Q: The target is a bacterial CBS domain protein.

Target sequence: MKNWKNVLINSDLSLQDAIKILDKEALRIVLIVDENKKLLGTLTDGDVRRALMQNKGLAISVNEVMSSKPKVAHANWTKERMLLEMEKYELLHLPIVDEQGILVGLETVHGLLEKPKI

Starting minibinder: GEEEEAERRRRRAEFLAEAQNRIKELILEFGEAEESDDDDAERDFRRAFERASRFLSDEEGRRLLDDDEYENFSLIIRFIQRQFEDFIARRRR

Predicted structure:
């Protein structure tokens, strides 16, 4: 079963490590966290392409190439509010954090589009 | 000798720089396809991918790169190619 926990990485890992996870897990995002699972940043397929265009080596830390202020949802948001945020900013992924910034989930376009409720 | 090893290091550096240039070409063509619904942009990406794949299949480059270096470049070009195919599939829906 693929889920967002499979794409967590620590901030001391390399761009190469992130690429391997991105290639394996099909979510097209990795979530960078500290030891307490506080969200530090995100790295997407596009972020990797931009890093490679800037001559970043594969050994560089993900800290140096990640998006450190990603848009996030909070755990008390409704799915409708998450949908509106993702539509407004054209996001494919929306990490979900609690009030302390601890990662508790990930909303994706697939999850929002998979079911008509009626 | 030492001269032979220095020449090998220089040729290796040249191959690594060229591999990076092939990756940049691929990313550039992907970006052009993202900004345009033009069939030319899709064709240009596929040509860039073919050039990168052929470059990495070169026997001399294979002898200059260690297995890890070769696998890293192979991983990157396949990774970008998969992103491109997913992008094209989404556009065609």
């Amino acid at each position: 079963m693929k889920n967002w926990k499979n794409v967590l990485i620590n901030s001391d890992l390399s761009l190469q490590d992130a690429i391997k996870i991105l290639d394996k897990e099909a979510l097209r995002i990795v979530l960078i966290v500290d030891e307490n699972k506080k969200l530090l940043g995100t790295l997407t397929d596009g972020d990797v392409r931009r890093a490679l265009m800037q001559n970043k080596g594969l050994a560089i830390s993900v800290n140096e190439v990640m998006s450190s202020k990603p848009k996030v949802a909070h755990a008390n948001w409704t799915k409708e509010r998450m949908l509106l945020e993702m539509e407004k900013y054209e996001l494919l992924h929306l990490p979900i954090v609690d009030e302390q910034g601890i990662l508790v989930g990930l909303e994706t376009v697939h999850g929002l589009l998979e079911k008509p409720k009626i | 000798g030492e001269e032979e090893e220095a020449e090998r290091r220089r040729r290796r550096a040249e191959f690594l720089a060229e591999a990076q240039n092939r990756i940049k070409e691929l990313i550039l063509e992907f970006g052009e396809a993202e900004e345009s619904d033009d069939d030319d942009a899709e064709r240009d990406f596929r040509r860039a991918f073919e050039r990168a794949s052929r470059f990495l299949s070169d026997e001399e480059g294979r002898r200059l790169l260690d297995d890890d270096e070769y696998e890293n470049f192979s991983l990157i070009i396949r990774f970008i190619q998969r992103q491109f195919e997913d992008f094209i599939a989404r556009r065609r829906r």

A: All structures and binding effects here are computational predictions, with no experimental measurements behind them.

Q: How does F30L/R93Q fare?

A: It ranks better than the starting design and becomes the incumbent. In the binder's first helix, Leu30 rests against target Arg49 as Phe30 does, while position 93, at the tail, has no lasting contact either way. Elsewhere, binder Leu75 gains packing on target Lys20, Arg78 pairs with target Asp23, and Arg90 reaches target Leu113, though Phe79 stops touching Asp23. The smaller leucine may let the helices settle differently, but neither mutation is isolated.

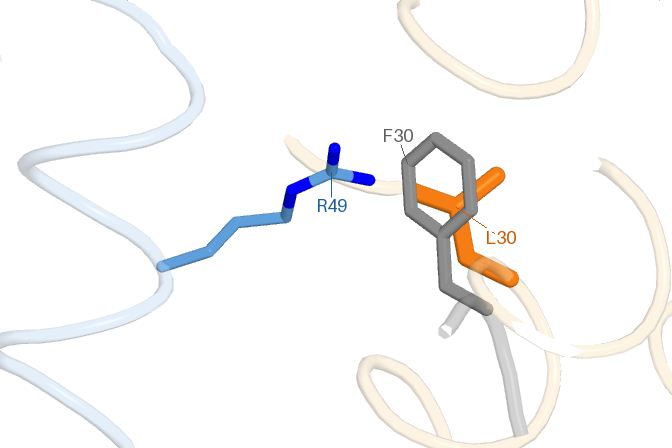
F30L beside target Arg49, with the old side chain gray, the new one orange and target residues blue. These views use one predicted model apiece and draw its polar contacts as dashes; the text goes by what most predictions agree on, which may be fewer bonds.

Q: What about K24F/L30W on that background?

A: This mutant is expected to reduce affinity sharply. Binder Phe24 still touches target Met53 but cannot make the lysine's hydrogen bond to Asn55. Trp30 stays on target Arg49, yet binder Ile27 loses its packing there and Glu34 its salt bridge. The bulky indole may crowd the arginine, adding to the cost of the missing hydrogen bond.

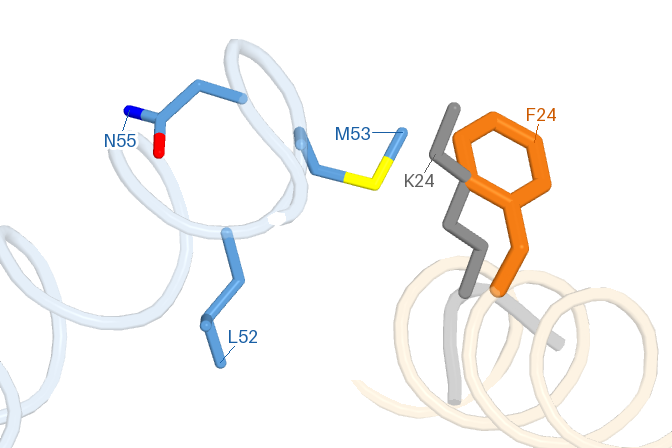
K24F with target Leu52, Met53 and Asn55.

Q: And R78K/F79D, in the binder's fourth helix?

A: It ranks far worse, and no reliable bound arrangement emerges. In the incumbent, Arg78 forms a salt bridge with target Asp23, and Phe79 nestles among target Ile19, Leu22, Asp45 and Val48. Putting a carboxylate between hydrophobic side chains and near other aspartates is the likelier problem, although the lysine may contribute.

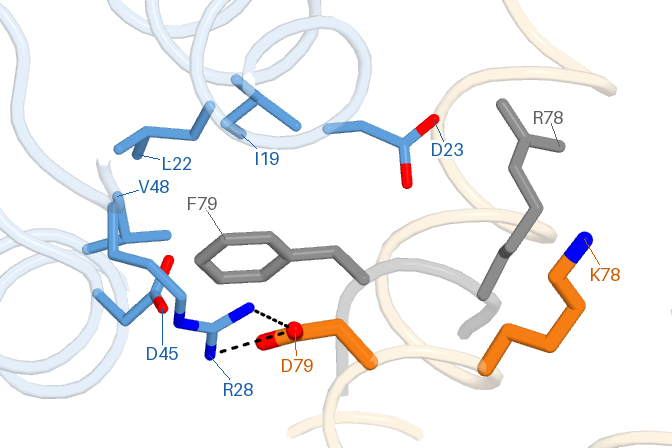
R78K/F79D with target Ile19, Leu22, Asp23, Arg28, Asp45 and Val48.

Q: What does I27F/L28Y do?

A: It is inferior by the score. Binder Phe27 covers the same target residues as the isoleucine, Arg49, Leu52 and Met53, while Tyr28 gives up the leucine's hold on Met53. Binder Arg82 also loses its salt bridge to target Asp23. Aliphatic side chains may simply fit this patch better than rings do.

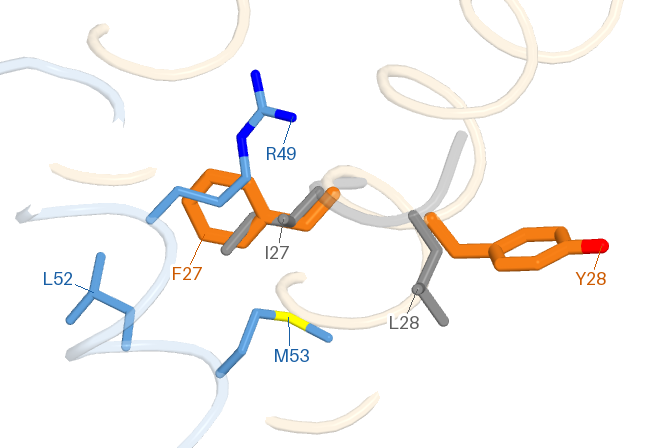
I27F/L28Y with target Arg49, Leu52 and Met53.

Q: How does N72D/Q83T compare?

A: The pair is predicted to be tolerated, with no gain, so the incumbent stays. Binder Asp72, shaped much like asparagine, keeps the hydrogen bond to target Gln16 and the packing on Leu58. The shorter Thr83 only grazes target Asp45, which suggests that the glutamine's packing there adds little.

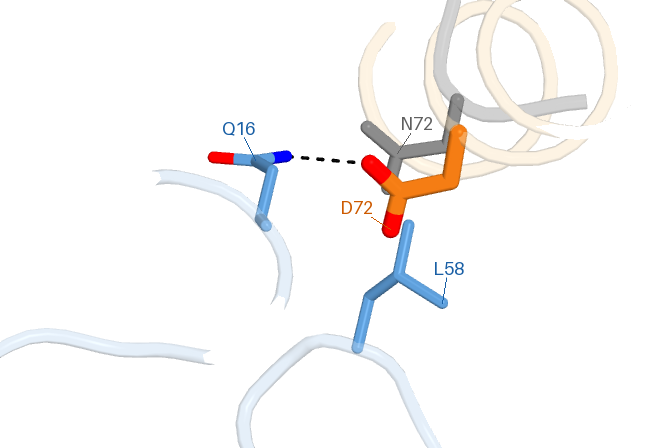
N72D with target Gln16 and Leu58.

Q: What happens with D86S/R90M?

A: The ranking is essentially unchanged. Binder Ser86 loses the salt bridge to target Arg28. Met90 only brushes target Leu113, whereas Arg90 hydrogen-bonds to that residue's backbone and lies against it and Glu114. The mutant also removes a positive charge from beside Arg28, so the effects may cancel, or these peripheral contacts may matter little.

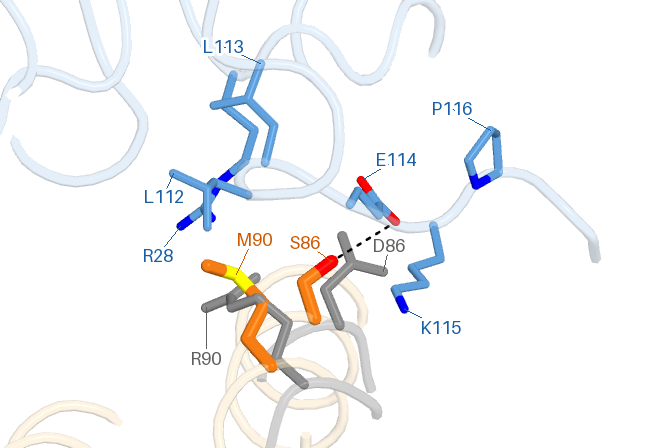
D86S/R90M with target Arg28 and the stretch from Leu112 to Pro116.

Q: And E34R/F87K?

A: It is about level by the score. Binder Glu34 has a salt bridge with target Arg49 and a backbone hydrogen bond involving target Lys115; Arg34 has neither and sets like charges side by side. Lys87 abandons the phenylalanine's packing on Lys115. The contacts do not explain why this costs so little, though solvent may screen the charges.

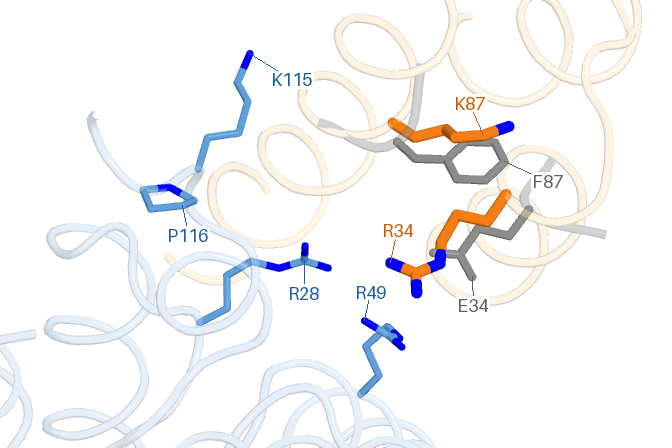
E34R/F87K with target Arg28, Arg49, Lys115 and Pro116.

Q: Where does N72V/R82K land?

A: It is predicted to be very damaging. Binder Val72 touches target Gln16 and Leu58 but has no polar group for the hydrogen bond to Gln16. Lys82 retains the hydrogen bond to the backbone of target Asp23, but not the arginine's salt bridge or packing. A positive charge alone may not replace the broad guanidinium group, though either mutation could be responsible.

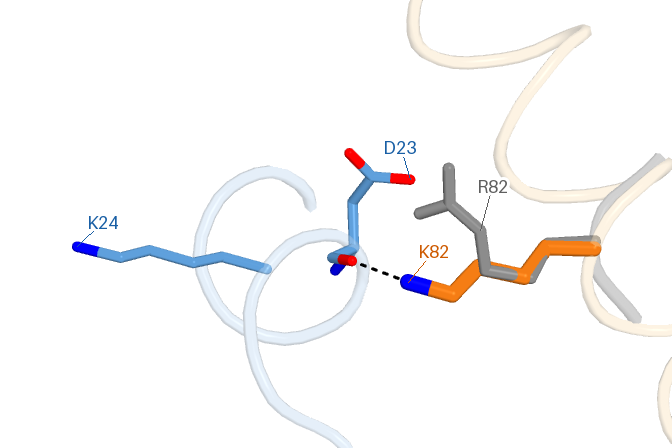
R82K with target Asp23 and Lys24.

Q: What is the result for I27Q/N72Q?

A: This one ranks worse. Binder Gln27 loses target Arg49 and scarcely reaches Leu52 and Met53, while Gln72 preserves the hydrogen bond to target Gln16 and contact with Leu58. The binder shifts: Glu71 finds target Lys20, Phe79 trades target Leu22 for Arg49 and Leu52, and Lys24 and Leu28 leave target Met53. A polar amide on the hydrophobic patch plausibly loosens the first helix.

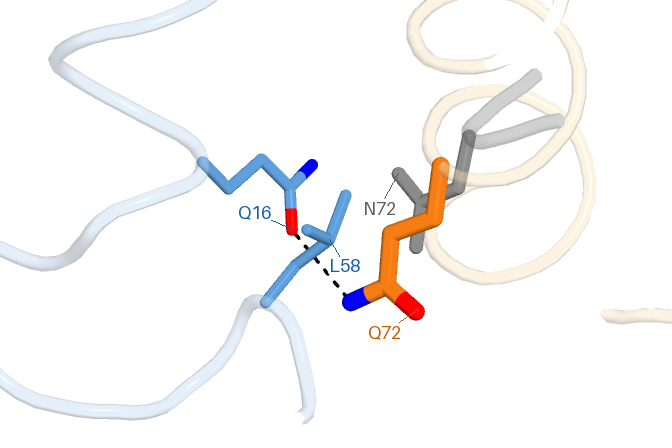
N72Q with target Gln16 and Leu58.

Q: How about S57N/R90A?

A: No real change in affinity is expected. Position 57, in the binder's second helix, makes no sustained target contact with either residue. Ala90 sheds the arginine's contacts with target Leu113 and Glu114, along with its repulsion from Arg28, so that arginine appears dispensable.

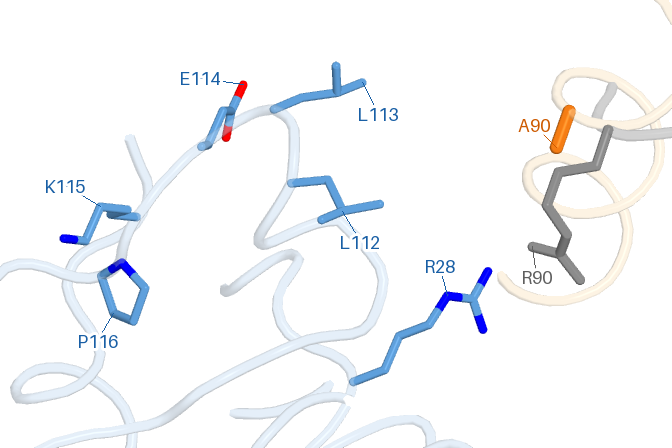
R90A with target Arg28, Leu112, Leu113, Glu114, Lys115 and Pro116.

Q: What comes of F79L/R82F?

A: The mutant is far inferior by the score. Binder Leu79 keeps target Leu22 and Val48 but loses Ile19 and Asp45. Phe82 leaves target Asp23 to lie against Arg28 and the segment from Leu113 to Pro116. The binder moves, and its Leu75 separates from target Ile19. The new packing seems a poor exchange for a ring at 79 and the arginine's polar bonds.

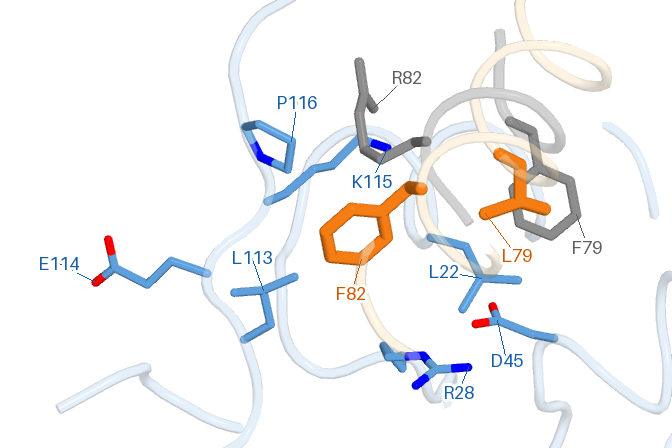
F79L/R82F with target Leu22, Arg28, Asp45 and Leu113 through Pro116.

Q: And R54E/R90A?

A: It is predicted to be tolerated, without displacing the incumbent. The charge reversal at binder position 54 lies in the second helix, with no lasting target contact before or after. Ala90 again gives up target Leu113 and Glu114 at no apparent cost.

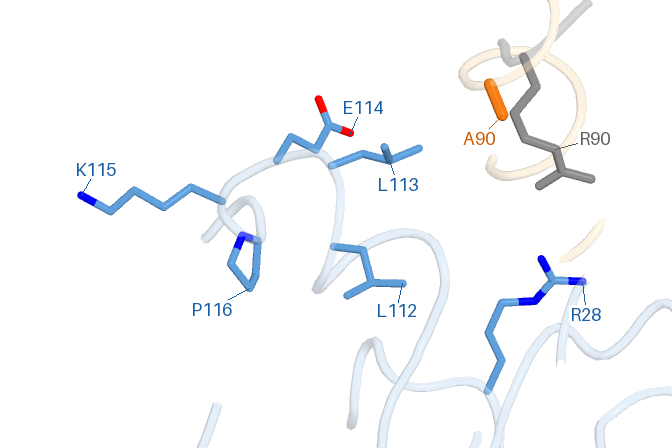
R90A near target Arg28 and Leu112 through Pro116.

Q: What does I27A/E35V give?

A: A large drop in affinity is expected. Binder Ala27 still touches target Arg49 and Met53 but cannot reach Leu52, and binder Lys24 loses its hydrogen bond to target Asn55. Position 35 has no persistent contact as glutamate or valine. A gap at 27 is the likely cause, although valine's low helix propensity could add to it.

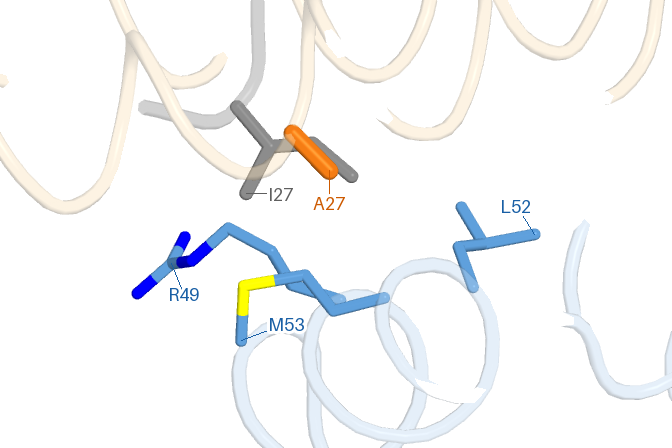
I27A with target Arg49, Leu52 and Met53.

Q: How does E34M/R90K do?

A: It ranks about the same as the incumbent. Binder Met34 loses the glutamate's links to target Arg49 and Lys115, and Lys90 keeps none of the arginine's contacts. Together with the earlier charge reversal at 34, this suggests that the salt bridge to Arg49 is optional.

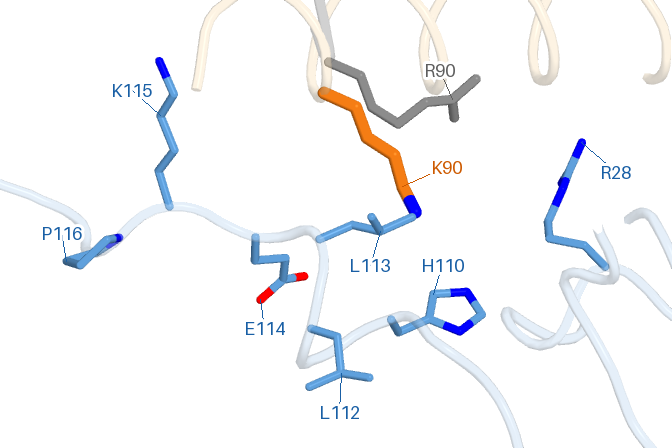
R90K with target Arg28, His110 and Leu112 through Pro116.

Q: What about F79H/F84M?

A: It is expected to enhance affinity and becomes the incumbent. Binder His79 keeps the phenylalanine's packing on target Ile19, Leu22 and Val48, and swaps contact with Asp45 for packing and a hydrogen bond with Asp23. Binder Arg82 gains a salt bridge to target Asp45, and binder Ile23 reaches target Leu52. In exchange, target Asp23 loses its salt bridge with Arg78 and its backbone hydrogen bond with Arg82.

A flat ring that can donate a hydrogen bond seems suited to a hydrophobic pocket with an acidic rim. Position 84 has no steady target contact with either residue, but the methionine could act through the binder's own packing, so the credit cannot be divided.

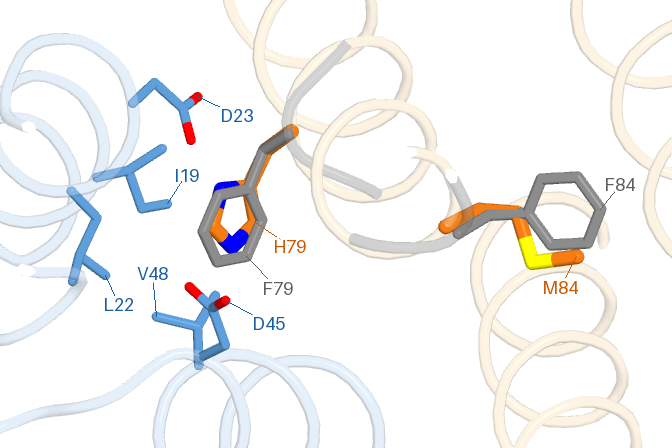
F79H/F84M with target Ile19, Leu22, Asp23, Asp45 and Val48.

Q: And N72D/R92Y on that background?

A: It is neither superior nor inferior by the score and is not kept. Binder Asp72 again maintains the hydrogen bond to target Gln16 and the packing on Leu58. Position 92, near the binder's end, stays out of regular contact as arginine or tyrosine.

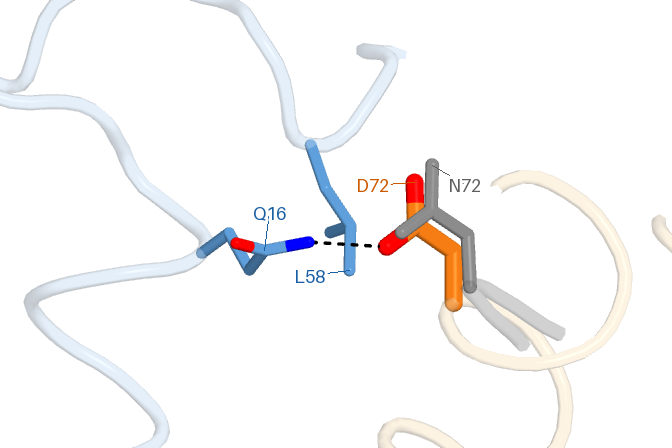
N72D beside target Gln16 and Leu58.

Q: Which design comes out on top?

A: The one carrying F30L/F79H/F84M/R93Q, which ranks far better than the start and has a confidently predicted interface.

Final sequence: GEEEEAERRRRRAEFLAEAQNRIKELILELGEAEESDDDDAERDFRRAFERASRFLSDEEGRRLLDDDEYENFSLIIRHIQRQMEDFIARRRQ

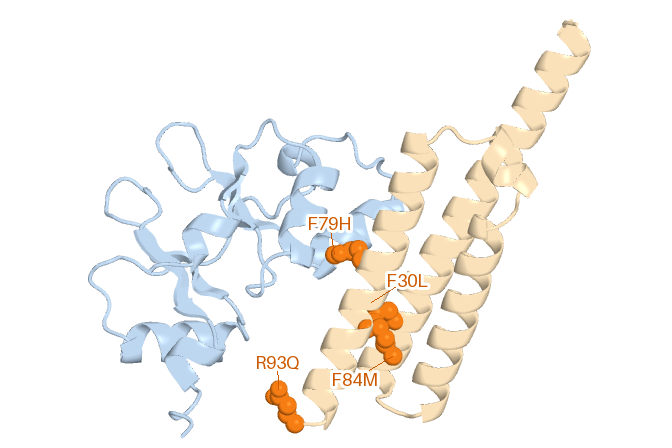
The final complex, with the target pale blue, the binder pale orange and side chains that differ from the start as orange spheres.

Q: What does this target want from a binder?

A: The predictions favor two helices covering its hydrophobic patches, though paired mutations make each preference an inference. On the binder's first helix, that means a medium aliphatic residue like Ile27 against target Arg49, Leu52 and Met53, supported by Leu28 and Leu30, with Lys24 hydrogen-bonding to target Asn55. Mutants with alanine, glutamine or phenylalanine at 27, or with aromatics at both 24 and 30, rank worse.

On the fourth helix, they favor a ring at 79, with histidine in the best design, among target Ile19, Leu22, Asp23 and Val48. Binder Leu75 and Ile76 supply neighboring hydrophobic packing, Arg82 pairs with target Asp23 and Asp45, and asparagine or aspartate at 72 hydrogen-bonds to target Gln16. The substitutions to avoid, going by the predictions, are aspartate or leucine at 79, lysine or phenylalanine at 82, and valine at 72. Binder positions 34, 83, 86, 87 and 90 appear forgiving despite their contacts.